Interviewer: An aspartate sits in a loop of our target, a C4-type zinc ribbon domain-containing protein from Prosthecobacter sp., facing a nanobody.

The target is: MKQIANLIEDLGQLNELDTTKRRLEAKSSEFKRLTLEATGVRERLPTAILHHYDLRISRGKRGAAKMSNGTCGGCHLSLPSGQLSELRRDDESLQVCGNCSIFLLPEDPKPQEAPPPAAAEPATKPPRKRKVKAVT

The starting nanobody is: QVQLQESGGGLVQAGGSLRLSCAASGSNMVLFYMGWYRQAPGKEREFVAGIDLDGDANYADSVKGRFTISRDNDTVYLQMNSLKPEDTAVYYCAASFDIGTDSEEDMRYWGQGTQVTVSS

Predicted starting complex, target first:
């Protein structure tokens, strides 16, 4: 079973590939290589997601953007306070920006100092006993 | 906050047809799975039909061939044909933002229900 987190990661990868391709000449071998890689990622995404993503790109916009400090990385406006509350409550959900409708990607986790190797609190809360991860 | 509103319930004679609708509103969330559950008096709530974002549907055995689920964005429909008295129940719309789950306990959002009554 595919989880929403894997879909969000794939959408982020597609966005990174498309962003990089914008800086490349279409004839270049690197552009062609990234295009093939993007095709593979696209096969893992629902068609409804790709339709919305591609529609935005066809209008000269980006298909997805990261959030940063409650701000949309696409339109650079603060997200509505109700949407921010919902994102915190349902933190694995995929949403579009309430202002510009770009797909919102989660902010990258901040780098941590070299974490202690043996946390006093191992992963003691299982991630809801999902089928795929019922046994560690 | 996702809000689900059902409509289209009512009274119908056995053999008849009815179409239920459920509209989601109040959120910019992508709802990857939407579906219908039902609860008859004195029985546990049971799965009826579900549909993912790409239109792939699944059905309870008791309704296969008689019911058709369809979806247009965040509105889901249940076409119920060849209705039987045992289809009498409150029908609930449900939705999830997670892809890999179609079990009742994983449905995050629920409508208030619409009554379907099939008379013999």
């Amino acid at each position: 079973m595919k989880q929403i987190a894997n879909l969000i990661e794939d959408l982020g990868q597609l966005n990174e590939l498309d962003t990089t391709k914008r800086r490349l000449e279409a004839k270049s071998s690197e552009f062609k290589r990234l295009t093939l890689e993007a095709t593979g990622v696209r096969e893992r995404l629902p068609t409804a997601i790709l339709h919305h993503y591609d529609l935005r790109i066809s209008r000269g916009k980006r298909g997805a953007a990261k959030m940063s400090n409650g701000t949309c990385g696409g339109c650079h406006l603060s997200l509505p306070s109700g949407q921010l509350s919902e994102l915190r409550r349902d933190d694995e959900s995929l949403q579009v920006c309430g202002n510009c409708s770009i797909f919102l990607l989660p902010e990258d986790p901040k780098p941590q100092e070299a974490p202690p190797p043996a946390a006093a609190e191992p992963a003691t809360k299982p991630p809801r006993k999902r089928k795929v991860k019922a046994v560690t | 906050q996702v809000q689900l509103q059902e409509s289209g319930g009512g009274l119908v004679q056995a053999g008849g047809s009815l179409r239920l609708s459920c509209a989601a509103s109040g959120s910019n969330m992508v709802l990857f799975y939407m579906g219908w559950y039902r609860q008859a008096p004195g029985k546990e709530r049971e799965f009826v039909a579900g549909i993912d974002l790409d239109g792939d549907a699944n059905y309870a055995d008791s309704v296969k061939g008689r019911f058709t689920i369809s979806r247009d964005n965040d509105t889901v429909y249940l076409q119920m044909n060849s209705l039987k008295p045992e289809d009498t129940a409150v029908y609930y719309c449900a939705a999830s933002f997670d892809i890999g789950t179609d079990s009742e306990e994983d449905m995050r959002y629920w409508g208030q229900g619409t009554q379907v009554t099939v008379s013999s």

Designer: That is the target's D90, numbering each chain sequentially, without an antibody scheme. None of these binders has been made or assayed, so structures and outcomes alike are predictions. Every replacement is in the binder, and each variant is compared with the reference, the best design so far.

Interviewer: Take F97H+D98L, in CDR3. F97 rests on target D90, E92 and S93, while D98 hydrogen-bonds to the target's I4 backbone.

Designer: The pair is predicted to diminish binding. H97 bonds to D90 but leaves E92, and leucine cannot make the bond to I4. Binder Y109 also releases D90, so the losses probably outweigh the gain.

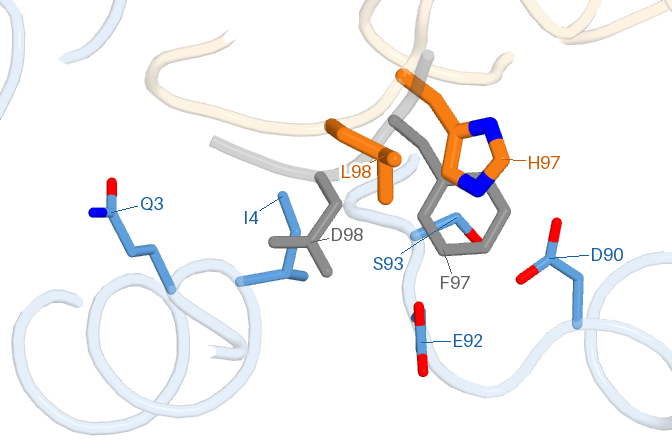
F97H+D98L beside target I4, D90, E92 and S93, with old side chains gray, new ones orange and target residues blue. Only one of the repeated predictions is pictured each time, with dashes for its possible hydrogen bonds; the text follows the consensus of the predictions, so the two can differ.

Interviewer: What about N28F+M29V in CDR1? N28 pairs backbones with target V96, and M29 touches E86, D90, S93 and Q95.

Designer: This is predicted to be advantageous and becomes the reference. F28 keeps the pairing and adds target Q83 and G98, while V29 retains E86 and Q95. The ring may cover the strand better, though either replacement could be responsible.

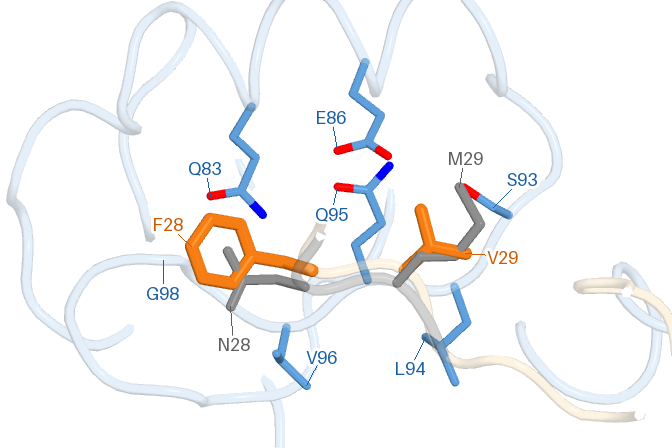
N28F+M29V with target Q83, E86, Q95, V96 and G98.

Interviewer: And F28N+V29L, at those same positions along the target's Q95 and V96?

Designer: The modelled interaction gets much weaker. N28 still pairs with V96 but misses G98, and L29 loses E86. Backbone pairing survives, so side-chain fit seems to matter too.

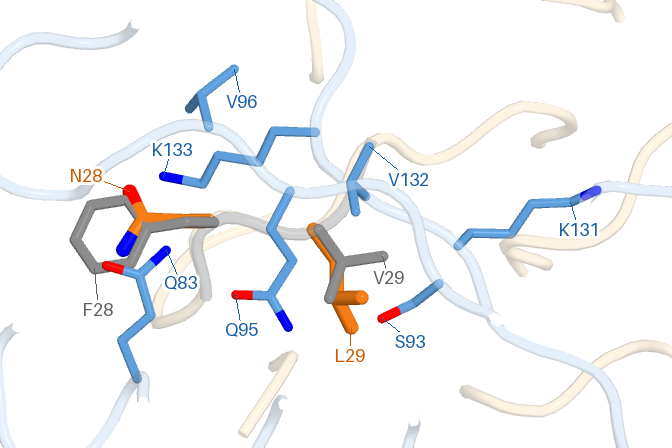
F28N+V29L with target Q83, Q95 and V96.

Interviewer: S27D+F28V alters that ring and the serine hydrogen-bonded to target E86.

Designer: It is computed to be highly unfavorable, with no reliable binding arrangement. Aspartate might repel E86, and valine offers less surface than phenylalanine, but both are conjectures.

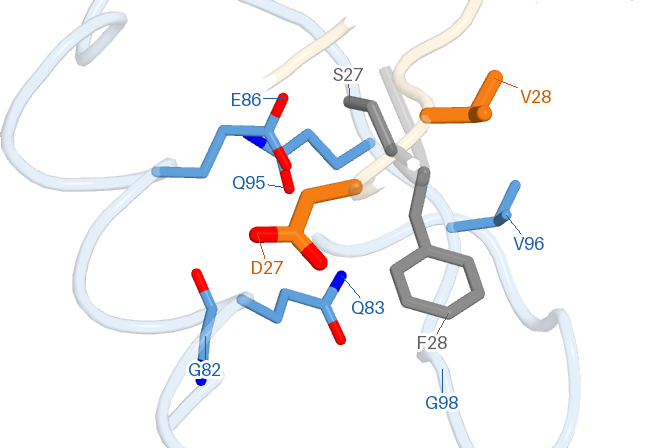
S27D+F28V laid onto the earlier pose, with target Q83, E86 and V96.

Interviewer: How about L53N+D54E in CDR2? L53 lies against target A48 and I49, and D54 bonds to the T47 and A48 backbone.

Designer: Binding is predicted to diminish sharply. N53 loses I49, and E54 bonds to T47 but no longer to A48. A polar amide plausibly suits this hydrophobic patch poorly.

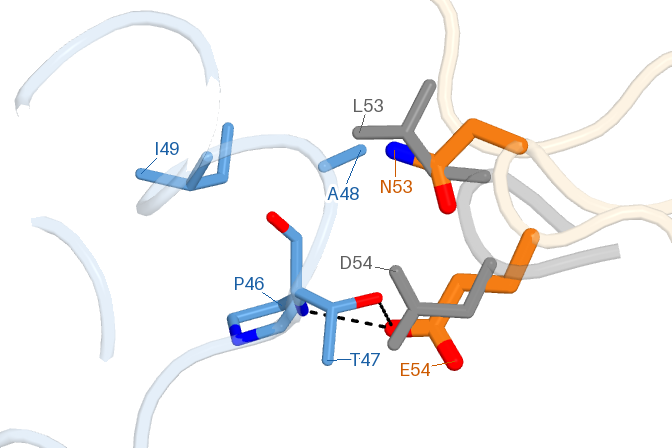
L53N+D54E with target P46, T47, A48 and I49.

Interviewer: In V30S+F97K, the valine packs and pairs backbones with target L94, and the phenylalanine covers the D90 loop.

Designer: That is predicted to be severely damaging, and the binder finds no dependable placement. Lysine might seem suited to an acidic loop, but removing both hydrophobic side chains may cost too much packing.

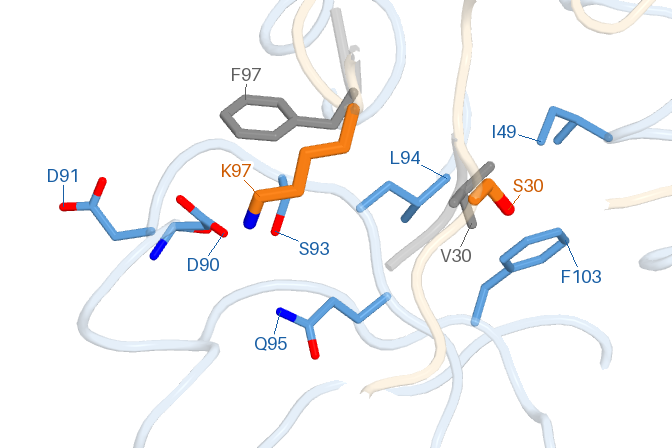
V30S+F97K laid onto the earlier pose, with target D90, S93 and L94.

Interviewer: What of F32I+L53I? F32, in CDR1, touches target I4, L7, I49 and L94, and L53 meets A48 and I49.

Designer: The modelled interaction gets stronger, so both carry forward. I32 keeps only I4, I53 sits on P46 and A48, and binder V30 reaches target F103. A smaller residue at 32 may let its neighbors settle, though the contacts don't fully explain the gain.

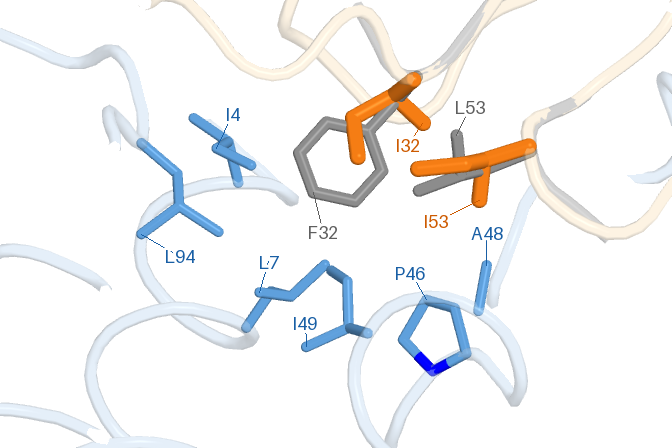
F32I+L53I with target I4, L7, P46, A48, I49 and L94.

Interviewer: S27N+R108Q changes the serine bonded to target E86 and a CDR3 arginine that forms a salt bridge with D90, close to the like-charged K2.

Designer: It is computed to be very unfavorable. Neither new residue holds a contact, and the binder shifts. Neutral glutamine cannot replace the salt bridge, a likely contributor.

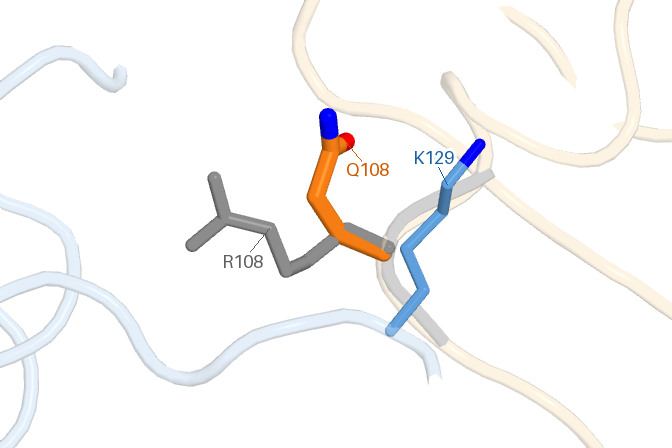
R108Q, with the old binder laid onto the new pose and target K129 drawn.

Interviewer: Consider F97V+D106S. F97 covers the target's D90 loop, while D106, also in CDR3, has no stable partner.

Designer: These are predicted to be damaging. V97 reaches only S93, S106 stays free, and binder Y109 loses D90. Valine is probably too small to span the loop.

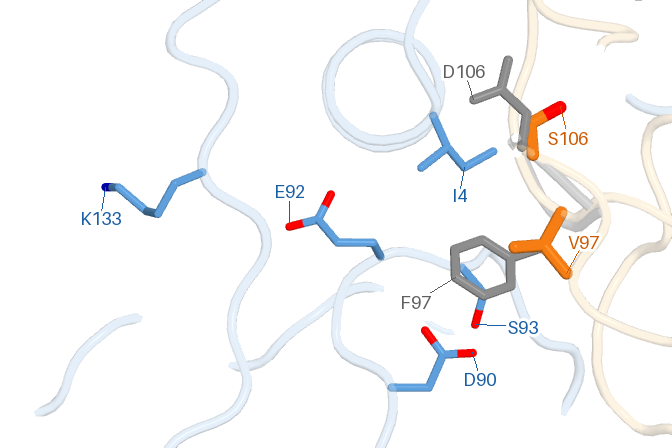
F97V+D106S with target D90, E92 and S93.

Interviewer: And Y33F+D106W, in CDR1 and CDR3, where neither original residue steadily touches the target?

Designer: The modelled interaction gets far weaker. The binder moves, F33 stays out of contact, and W106 merely grazes target M1. The contacts leave this loss unexplained.

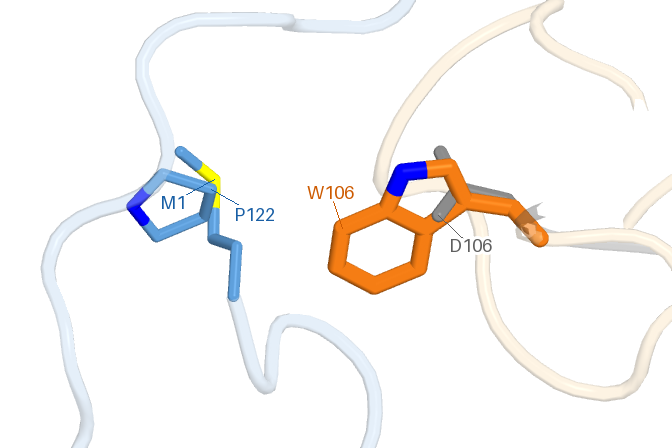
D106W, with the old binder laid onto the new pose and target M1 and P122 drawn.

Interviewer: Y33F+R108A pairs that tyrosine replacement with a change to the arginine bridging to target D90.

Designer: It is predicted to diminish binding greatly. Neither new residue engages the target. The missing salt bridge is again a suspect, but Y33F also appears in the previous variant and may share responsibility.

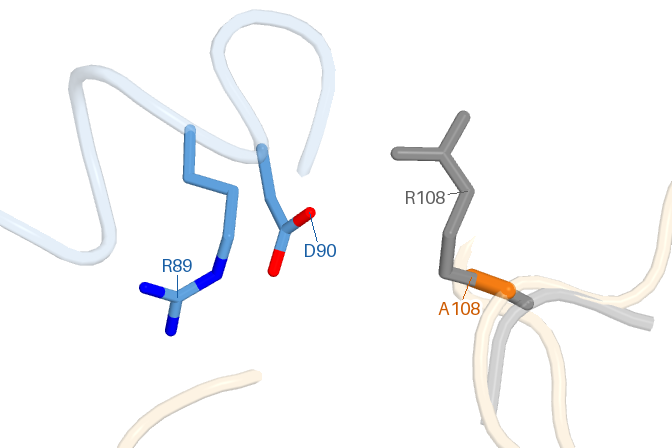
R108A with target R89 and D90.

Interviewer: What happens with D54E+D98N? These aspartates bond to the target's backbone, D54 at T47 and A48, D98 at Q3 and I4.

Designer: They are predicted to be tolerated, with no real gain, so the reference stands. In a shifted pose, E54 holds T47 and N98 holds I4. Hydrogen bonding may matter more than charge at 98.

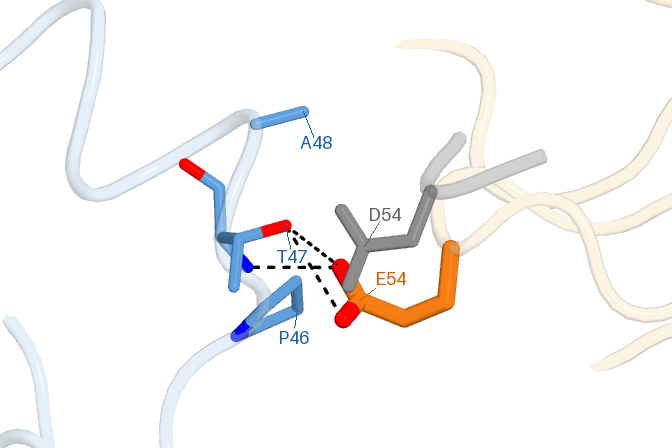
D54E with target P46, T47 and A48.

Interviewer: S27R+D56N alters the partner of target E86 and a CDR2 aspartate with no lasting contact.

Designer: The modelled interaction is essentially unchanged, and so is the reference. Neither R27 nor N56 finds a partner, while binder R108 gains the target's R89 backbone. The serine's bond appears dispensable here.

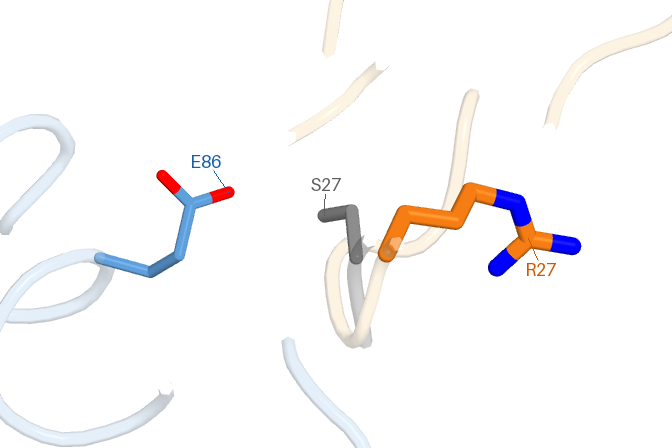
S27R with target E86.

Interviewer: And S27Y+T101M? S27 bonds to target E86, while T101, in CDR3, makes no consistent contact.

Designer: This is computed to be strongly unfavorable. Y27 lands on target G82, M101 stays free, and the binder repositions. Since losing the E86 bond can be tolerated, the rigid ring or the change at 101 may be the cause.

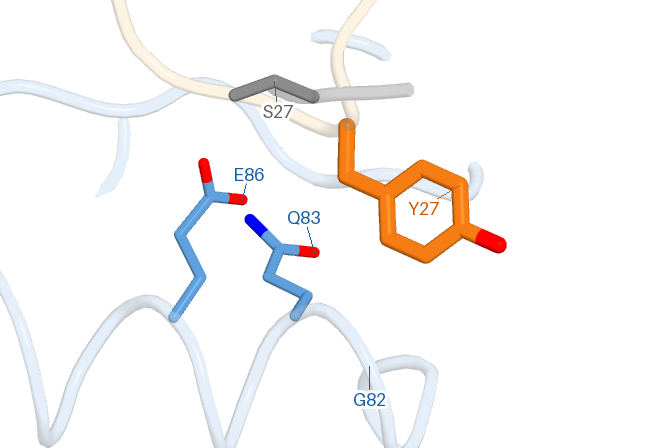
S27Y with target G82, Q83 and E86.

Interviewer: In V29Y+F97N, the valine sits against target E86 and Q95, and the phenylalanine against D90, E92 and S93.

Designer: The combination is predicted to be very damaging, leaving no trustworthy model of the complex. Tyrosine could crowd the strand, and asparagine could leave the loop uncovered.

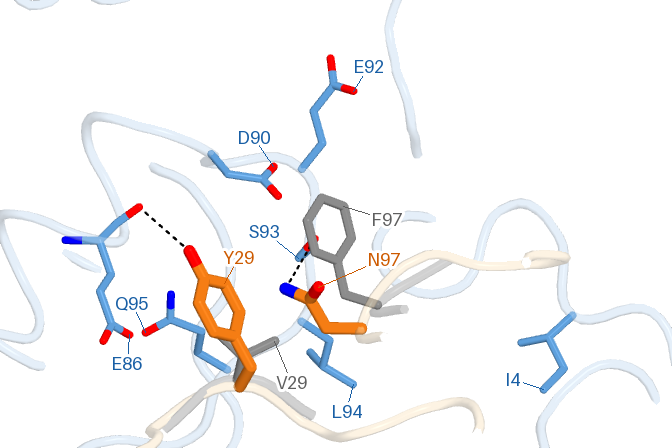
V29Y+F97N with target E86, D90, E92, S93 and Q95.

Interviewer: What about I99F+G100S in CDR3? I99 touches only target Q3, and G100 has no regular partner.

Designer: The pair is predicted to boost binding and becomes the reference. F99 spreads across target K2, Q3, I4 and L7, while S100 stays free. As the binder shifts, its D54 releases T47 and A48, and its D52 and D54 form salt bridges with K2. The broader hydrophobic contact probably helps, though serine could also shape the loop.

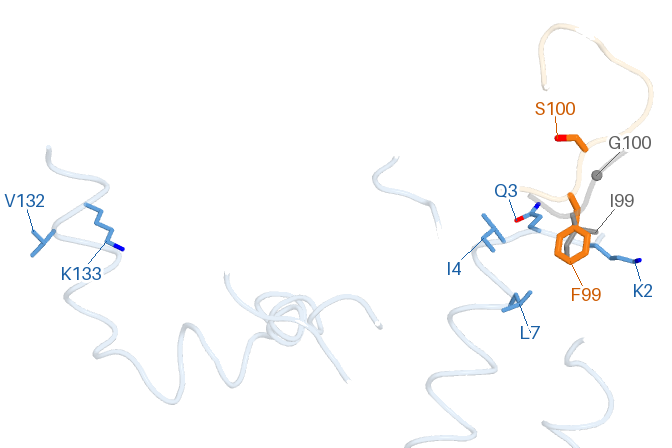
I99F+G100S with target K2, Q3, I4 and L7.

Interviewer: D54N+F97P changes that aspartate bridging to target K2 and the ring over the D90 loop.

Designer: The modelled interaction gets weaker. N54 keeps P46 but loses the salt bridge, and P97 touches only S93. In the shifted pose, binder Q1, V2 and S27 release target E86, and R108 takes it up. Lost charge and lost coverage may both contribute.

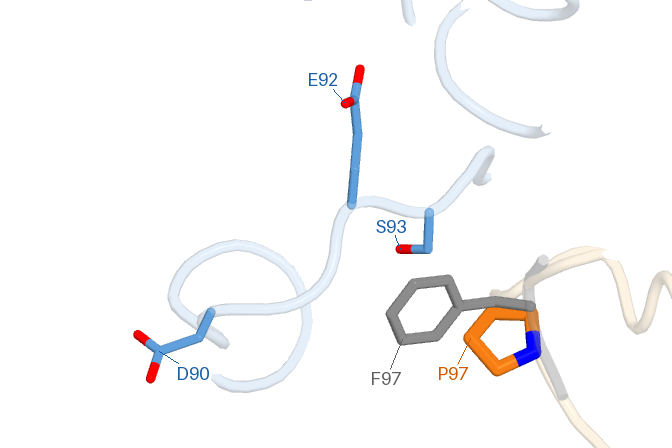
F97P with target D90, E92 and S93.

Interviewer: Which design comes out best overall?

Designer: The one carrying N28F+M29V+F32I+L53I+I99F+G100S. It is predicted to bind far better than the start, with a confidently modelled interface.

Its sequence is: QVQLQESGGGLVQAGGSLRLSCAASGSFVVLIYMGWYRQAPGKEREFVAGIDIDGDANYADSVKGRFTISRDNDTVYLQMNSLKPEDTAVYYCAASFDFSTDSEEDMRYWGQGTQVTVSS

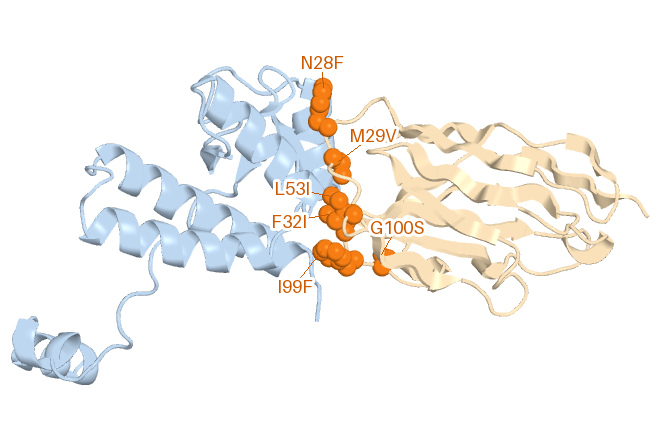
The whole final complex, target pale blue and binder pale orange, with side chains that differ from the start as orange spheres.

Interviewer: So what does this target want from a binder?

Designer: The predictions favor backbone pairing from binder positions 28 and 30 to target V96 and L94, with an aromatic ring at 28 and compact valines at 29 and 30. They favor isoleucines at 32 and 53, against the target's I4 and its P46, A48 and I49 patch. Near the target's N-terminus, they favor phenylalanine at 99, a hydrogen-bonding side chain at 98, and acidic CDR2 residues facing K2. Around target D90, they favor keeping the binder's F97 ring, R108 charge and Y109 hydrogen bond.

They weigh against replacing F97, neutralizing R108, shrinking F28 or making 30 and 53 polar, and they suggest caution with Y33 despite its lack of contact. Because replacements come in pairs throughout, each single-position preference remains an inference.